The target is prefoldin subunit beta from a Candidatus Aenigmatarchaeota archaeon.

Target sequence: MNEEQTQAMVMQFQQYQQQLQSVLIQKETLQMQLMEMNKAVEELDSSKNEKAYKITGQIMVSKPVEDIKKELLETKEALEIRIQSMEKTEEKITLKLKEMESELRKLMK

Starting minibinder: MSEEEFEEILRKIAPVLAEYRKEHPEVPPVVINAPESEEERRAVVERLKAVVESGNPDLGPGLGNAAPILARAPEPIRRRILAILEAQ

All structures and binding changes here are computed predictions, not experimental observations.

Problem 1. What does N33P, in the binder's strand, do to the complex?

Solution. It is predicted to stabilize the complex, and this design becomes the parent, the best so far and the base for further edits. Asn33 hydrogen-bonds to the backbone of target Glu43 and touches Asn49, whereas Pro33 rests against target Leu44 and Ser47. A nonpolar ring plausibly suits the leucine better than an amide does.

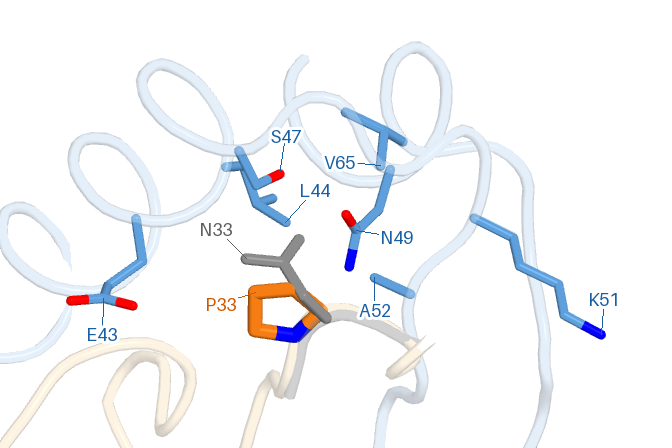
N33P, with the old side chain gray, the new one orange, and target residues including Glu43, Leu44, Ser47 and Asn49 blue. Here and below, any dashes link polar atoms that lie close in one sampled model; the discussion ignores those that don't recur across predictions.

Problem 2. How does the binder fare with R21H in its first helix and V30Q in its strand?

Solution. The pair brings a predicted loss. Gln30 keeps the backbone hydrogen bond to target Ile55 but lacks valine's packing against it, and His21 gives up arginine's faint contact with target Thr56 and Gly57. Either edit could be responsible.

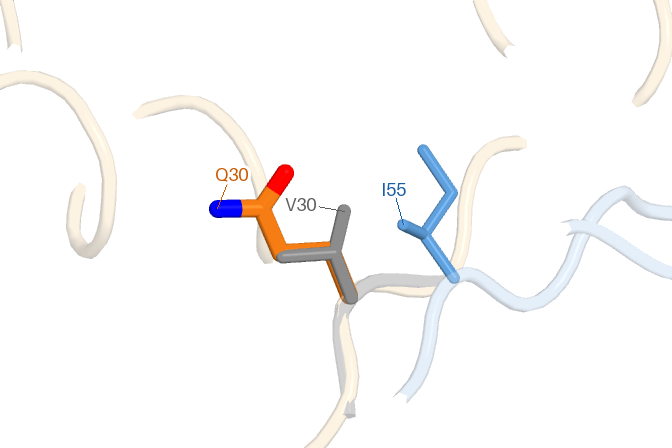
V30Q beside target Ile55.

Problem 3. What follows from R72I in the binder's third helix?

Solution. The edit is predicted to destabilize the complex. Arg72 lies against target Met32 and forms a salt bridge with target Glu36. Short, uncharged isoleucine holds neither contact, which probably explains the loss.

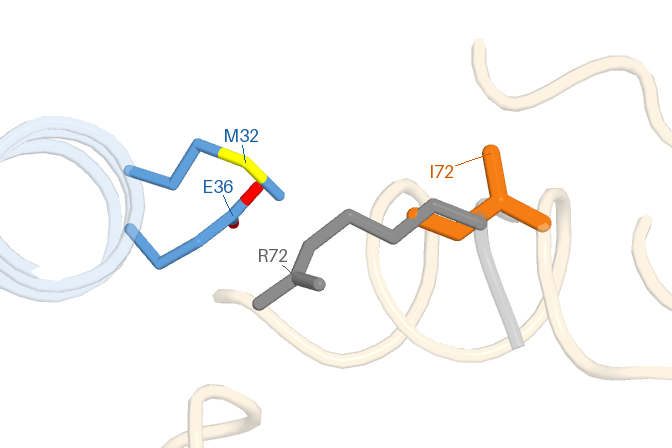
R72I with target Met32 and Glu36.

Problem 4. A34L enlarges a binder side chain just past the strand. What is the effect?

Solution. Predicted binding is about the same, so the parent stays. Both residues hydrogen-bond through their backbone to target Asn49 and Lys51 and sit against Lys51 and Tyr53. The extra bulk seems to add little to a contact made largely by the main chain.

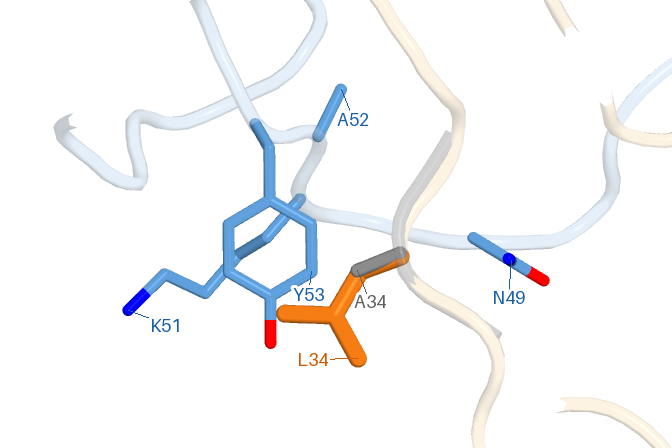
A34L with target Asn49, Lys51, Ala52 and Tyr53.

Problem 5. What happens when A18M, in the first helix, accompanies V30S in the strand?

Solution. A large predicted loss results. Met18 keeps alanine's contact with target Gln58 and adds Gly57, while Ser30 retains both the backbone bond and the packing with target Ile55. These contacts do not explain the drop. Serine's polarity and weaker preference for strands may matter, but the round does not separate the edits.

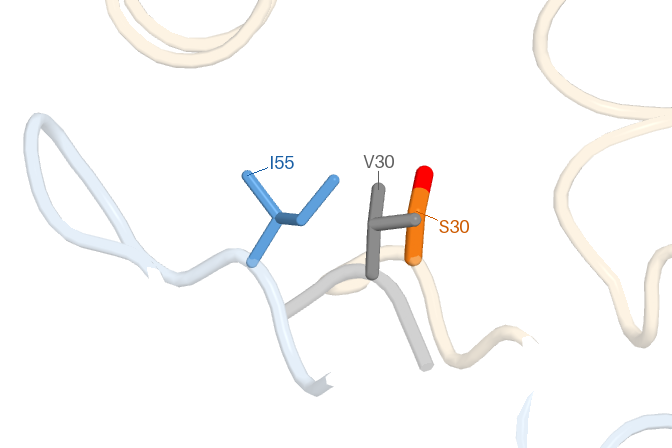
V30S next to target Ile55.

Problem 6. How does R72M, a flexible, neutral side chain in the third helix, compare with the parent?

Solution. It is predicted to destabilize the complex greatly. Met72 only grazes target Glu36, with no salt bridge and no packing against target Met32. Together with R72I, this suggests that the positive charge matters, though it leaves unclear why methionine fares worse than isoleucine.

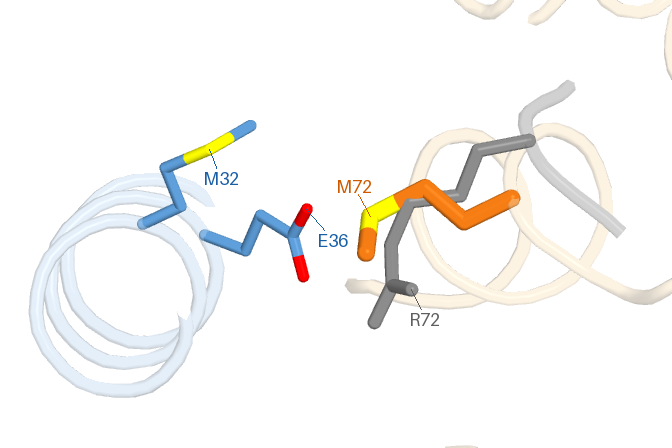
R72M with target Met32 and Glu36.

Problem 7. What does P15L do in the binder's first helix?

Solution. It gives a predicted gain and is carried forward. Pro15 scarcely reaches target Gln58, whereas Leu15 packs against it. Binder Arg21 and Glu36 also gain hydrogen bonds to the target backbone, at Ile55 and Glu50 respectively, although the helix loses contacts elsewhere. Removing a proline may let the helix settle more favorably.

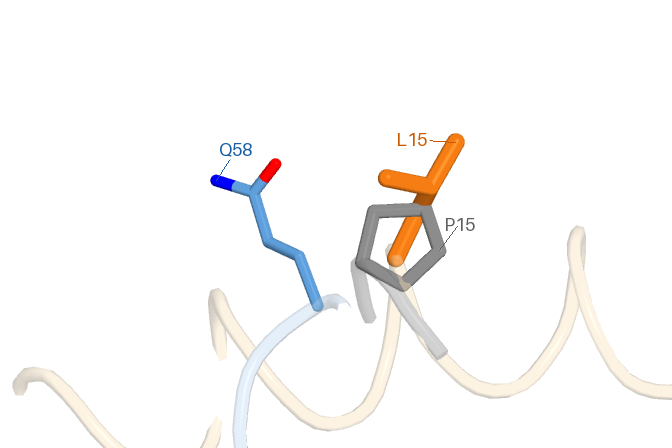
P15L beside target Gln58.

Problem 8. E26Q and G62L alter two binder loops. What is the outcome?

Solution. Together they are predicted to destabilize the complex. Gln26 preserves glutamate's contacts with target Thr29 and Gln33. Leu62 keeps its backbone bond to target Glu43 and reaches Ser47, but binder Leu63 and Gly64 lose their bonds to Glu43. The loop may need glycine's flexibility, though neither edit is tested alone.

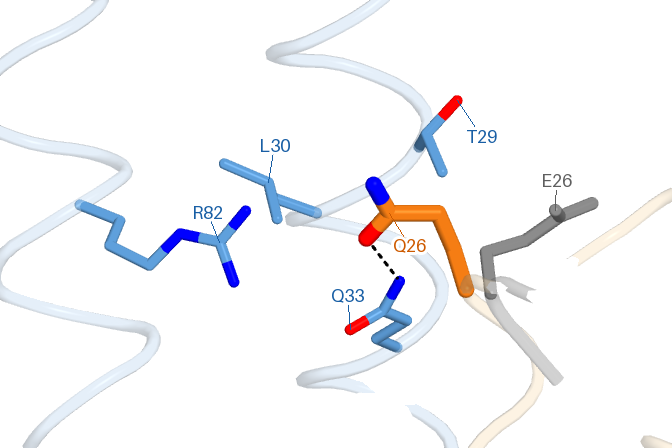
E26Q with target Thr29, Leu30, Gln33 and Arg82.

Problem 9. What comes of pairing L15Y in the first helix with E26D in the following loop?

Solution. The prediction is essentially unchanged, and the parent is kept. Asp26 makes the same contacts as glutamate, while Tyr15 only brushes target Gln58. This hints that the gain in round 7 owes more to removing proline than to leucine's packing.

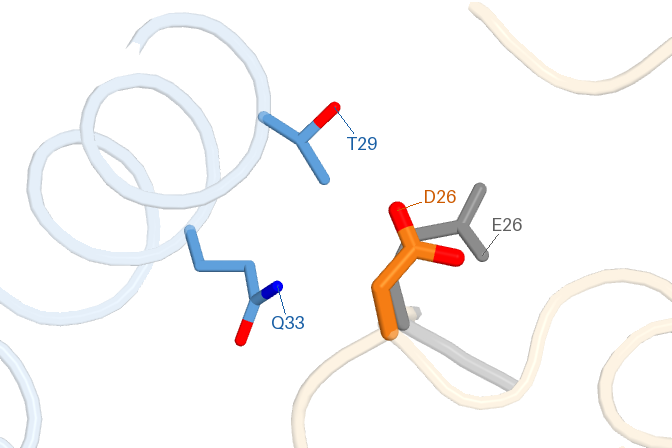
E26D with target Thr29 and Gln33.

Problem 10. How does the complex respond to G62P, in the loop before the binder's third helix?

Solution. There is a predicted loss. Gly62 hydrogen-bonds through its backbone to target Glu43, which Pro62 hardly touches. Proline has no amide hydrogen to donate and restricts the backbone, so, like leucine, it may disturb the loop's hold on that glutamate.

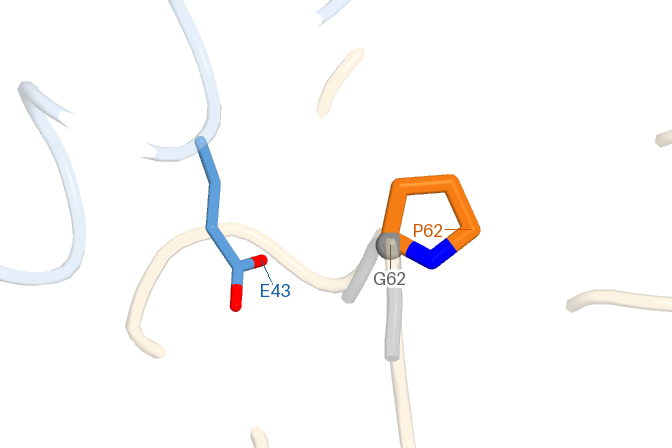
G62P beside target Glu43.

Problem 11. What do R21A, in the first helix, and the loop edit L63F do together?

Solution. They are predicted to destabilize the complex. Ala21 cannot make arginine's hydrogen bond to the backbone of target Ile55, while Phe63 keeps leucine's backbone bond to target Glu43. The missing arginine is the likelier cause, but an effect of phenylalanine cannot be excluded.

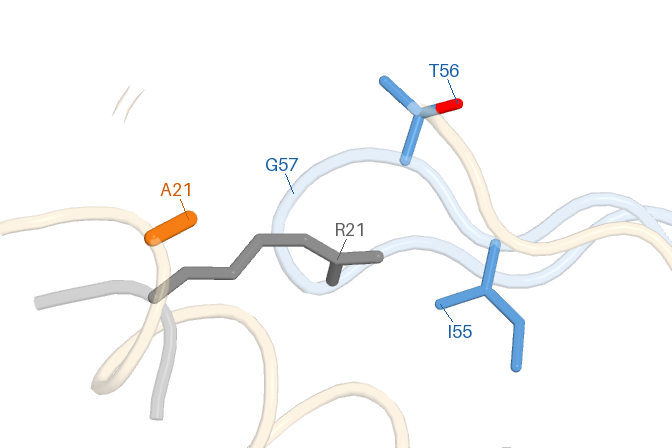
R21A with target Ile55, Thr56 and Gly57.

Problem 12. E36K reverses a charge in the loop after the binder's strand. What changes?

Solution. Predicted stability holds level, and the edit is not kept. Binder Lys36 still lies against target Asn49 but lacks glutamate's hydrogen bond to the backbone of target Glu50. Neither that bond nor the sign of the charge appears decisive.

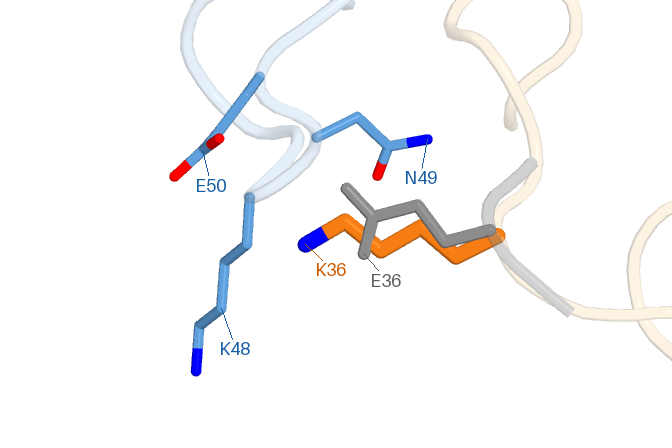
Binder E36K with target Lys48, Asn49 and Glu50.

Problem 13. What results from E7M in the first helix plus I69H in the third?

Solution. The round ends in a predicted loss. Met7 still packs against target Tyr53 and Met60 but loses the hydrogen bond to Tyr53. His69 barely meets target Glu36, against which Ile69 packs, and nearby binder Asn65 loses its bond to that residue's backbone. The cost could arise at either site.

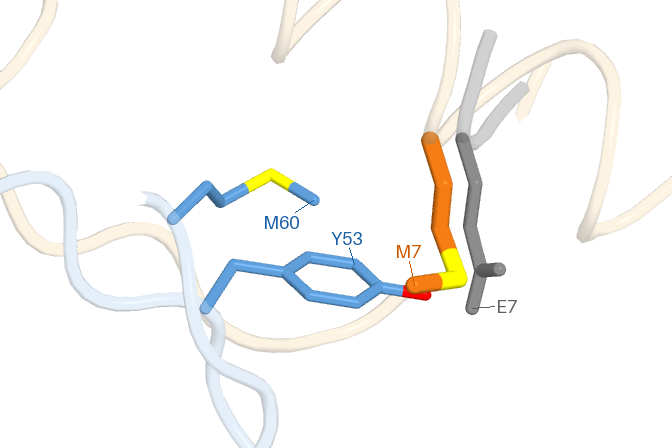
E7M with target Tyr53 and Met60.

Problem 14. E26D and P28L both fall in the loop before the binder's strand. How do they fare?

Solution. They are predicted to stabilize the complex, and both pass into the parent. Asp26 retains the contacts with target Thr29 and Gln33. Where Pro28 touches target Glu36, Leu28 lies against target Gln33 and Met37. Nonpolar packing with methionine is a plausible source of the gain, although P28L is not tested alone.

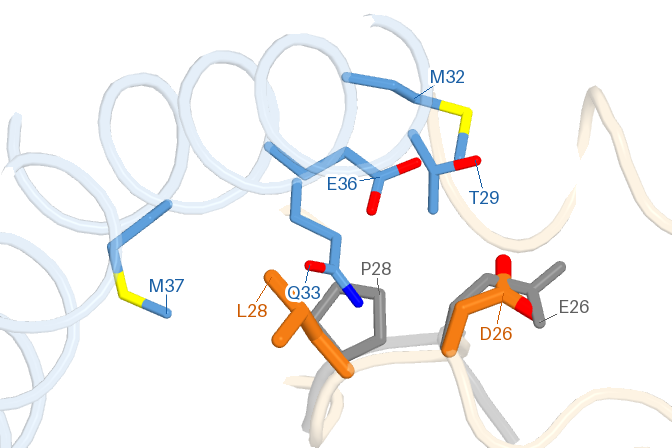
E26D and P28L with target Thr29, Met32, Gln33, Glu36 and Met37.

Problem 15. What is the effect of V30T in the binder's strand?

Solution. The result is a predicted loss. Thr30 keeps the backbone bond to target Ile55 but loses the packing, and binder Arg21 loses a bond to the backbone of target Gly57. Threonine has nearly valine's shape, so its hydroxyl is the likely problem. A preference for a nonpolar residue also fits the rounds with glutamine and serine here.

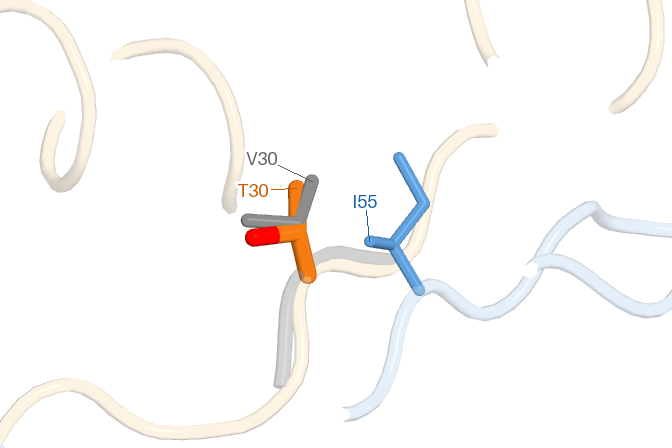
V30T beside target Ile55.

Problem 16. F6L and E7A shorten neighboring side chains in the first helix. What follows?

Solution. Predicted binding stays much the same, and the parent stands. Leu6 only skims target Tyr53, where phenylalanine packs. Ala7 loses glutamate's contacts with Tyr53 and barely reaches target Met60. New packing, of binder Ala14 on target Ile59 and binder Ala34 on target Ala52, may compensate. The hydrogen bond to Tyr53 looks dispensable, which points tentatively to I69H in round 13.

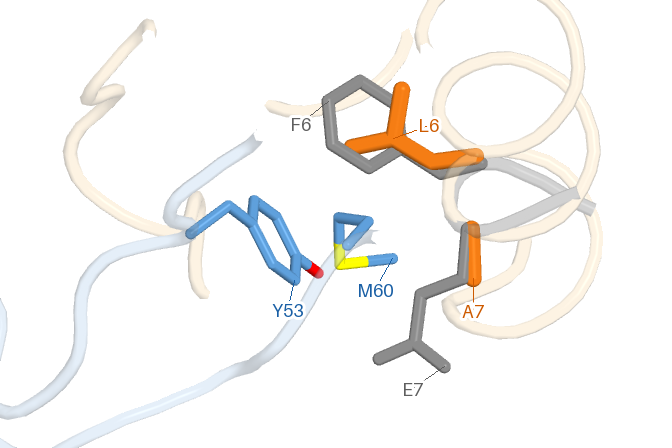
F6L and E7A with target Tyr53 and Met60.

The best design overall comes from round 14. It carries P15L, E26D, P28L and N33P, for a large predicted gain over the start, and its interface is modelled with confidence.

Final sequence: MSEEEFEEILRKIALVLAEYRKEHPDVLPVVIPAPESEEERRAVVERLKAVVESGNPDLGPGLGNAAPILARAPEPIRRRILAILEAQ

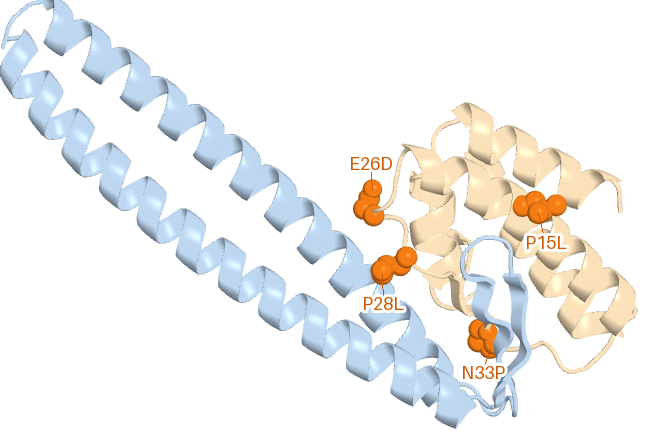
The whole final complex, with the target pale blue, the binder pale orange, and side chains that differ from the start as orange spheres.

Against this target, the predictions favor a binder whose residues 30 to 34 pair, backbone to backbone, with target Lys51, Tyr53 and Ile55. Nonpolar side chains suit this stretch: Val30 against target Ile55, Val31 against target Leu44, Ile68 and Leu72, and Pro33 against target Leu44.

Along the target's helix, they favor a positive Arg72 opposite target Glu36, a flexible Gly62 in the loop that holds target Glu43, and Leu28, introduced with Asp26, against target Met37. In the binder's first helix, they favor leucine over proline at 15 and probably an arginine at 21 to reach the target backbone. Binder positions 6, 7, 34 and 36 appear more tolerant.

The changes to avoid are polar residues at binder position 30, neutral replacements for Arg72, and proline, or possibly any bulky residue, at 62.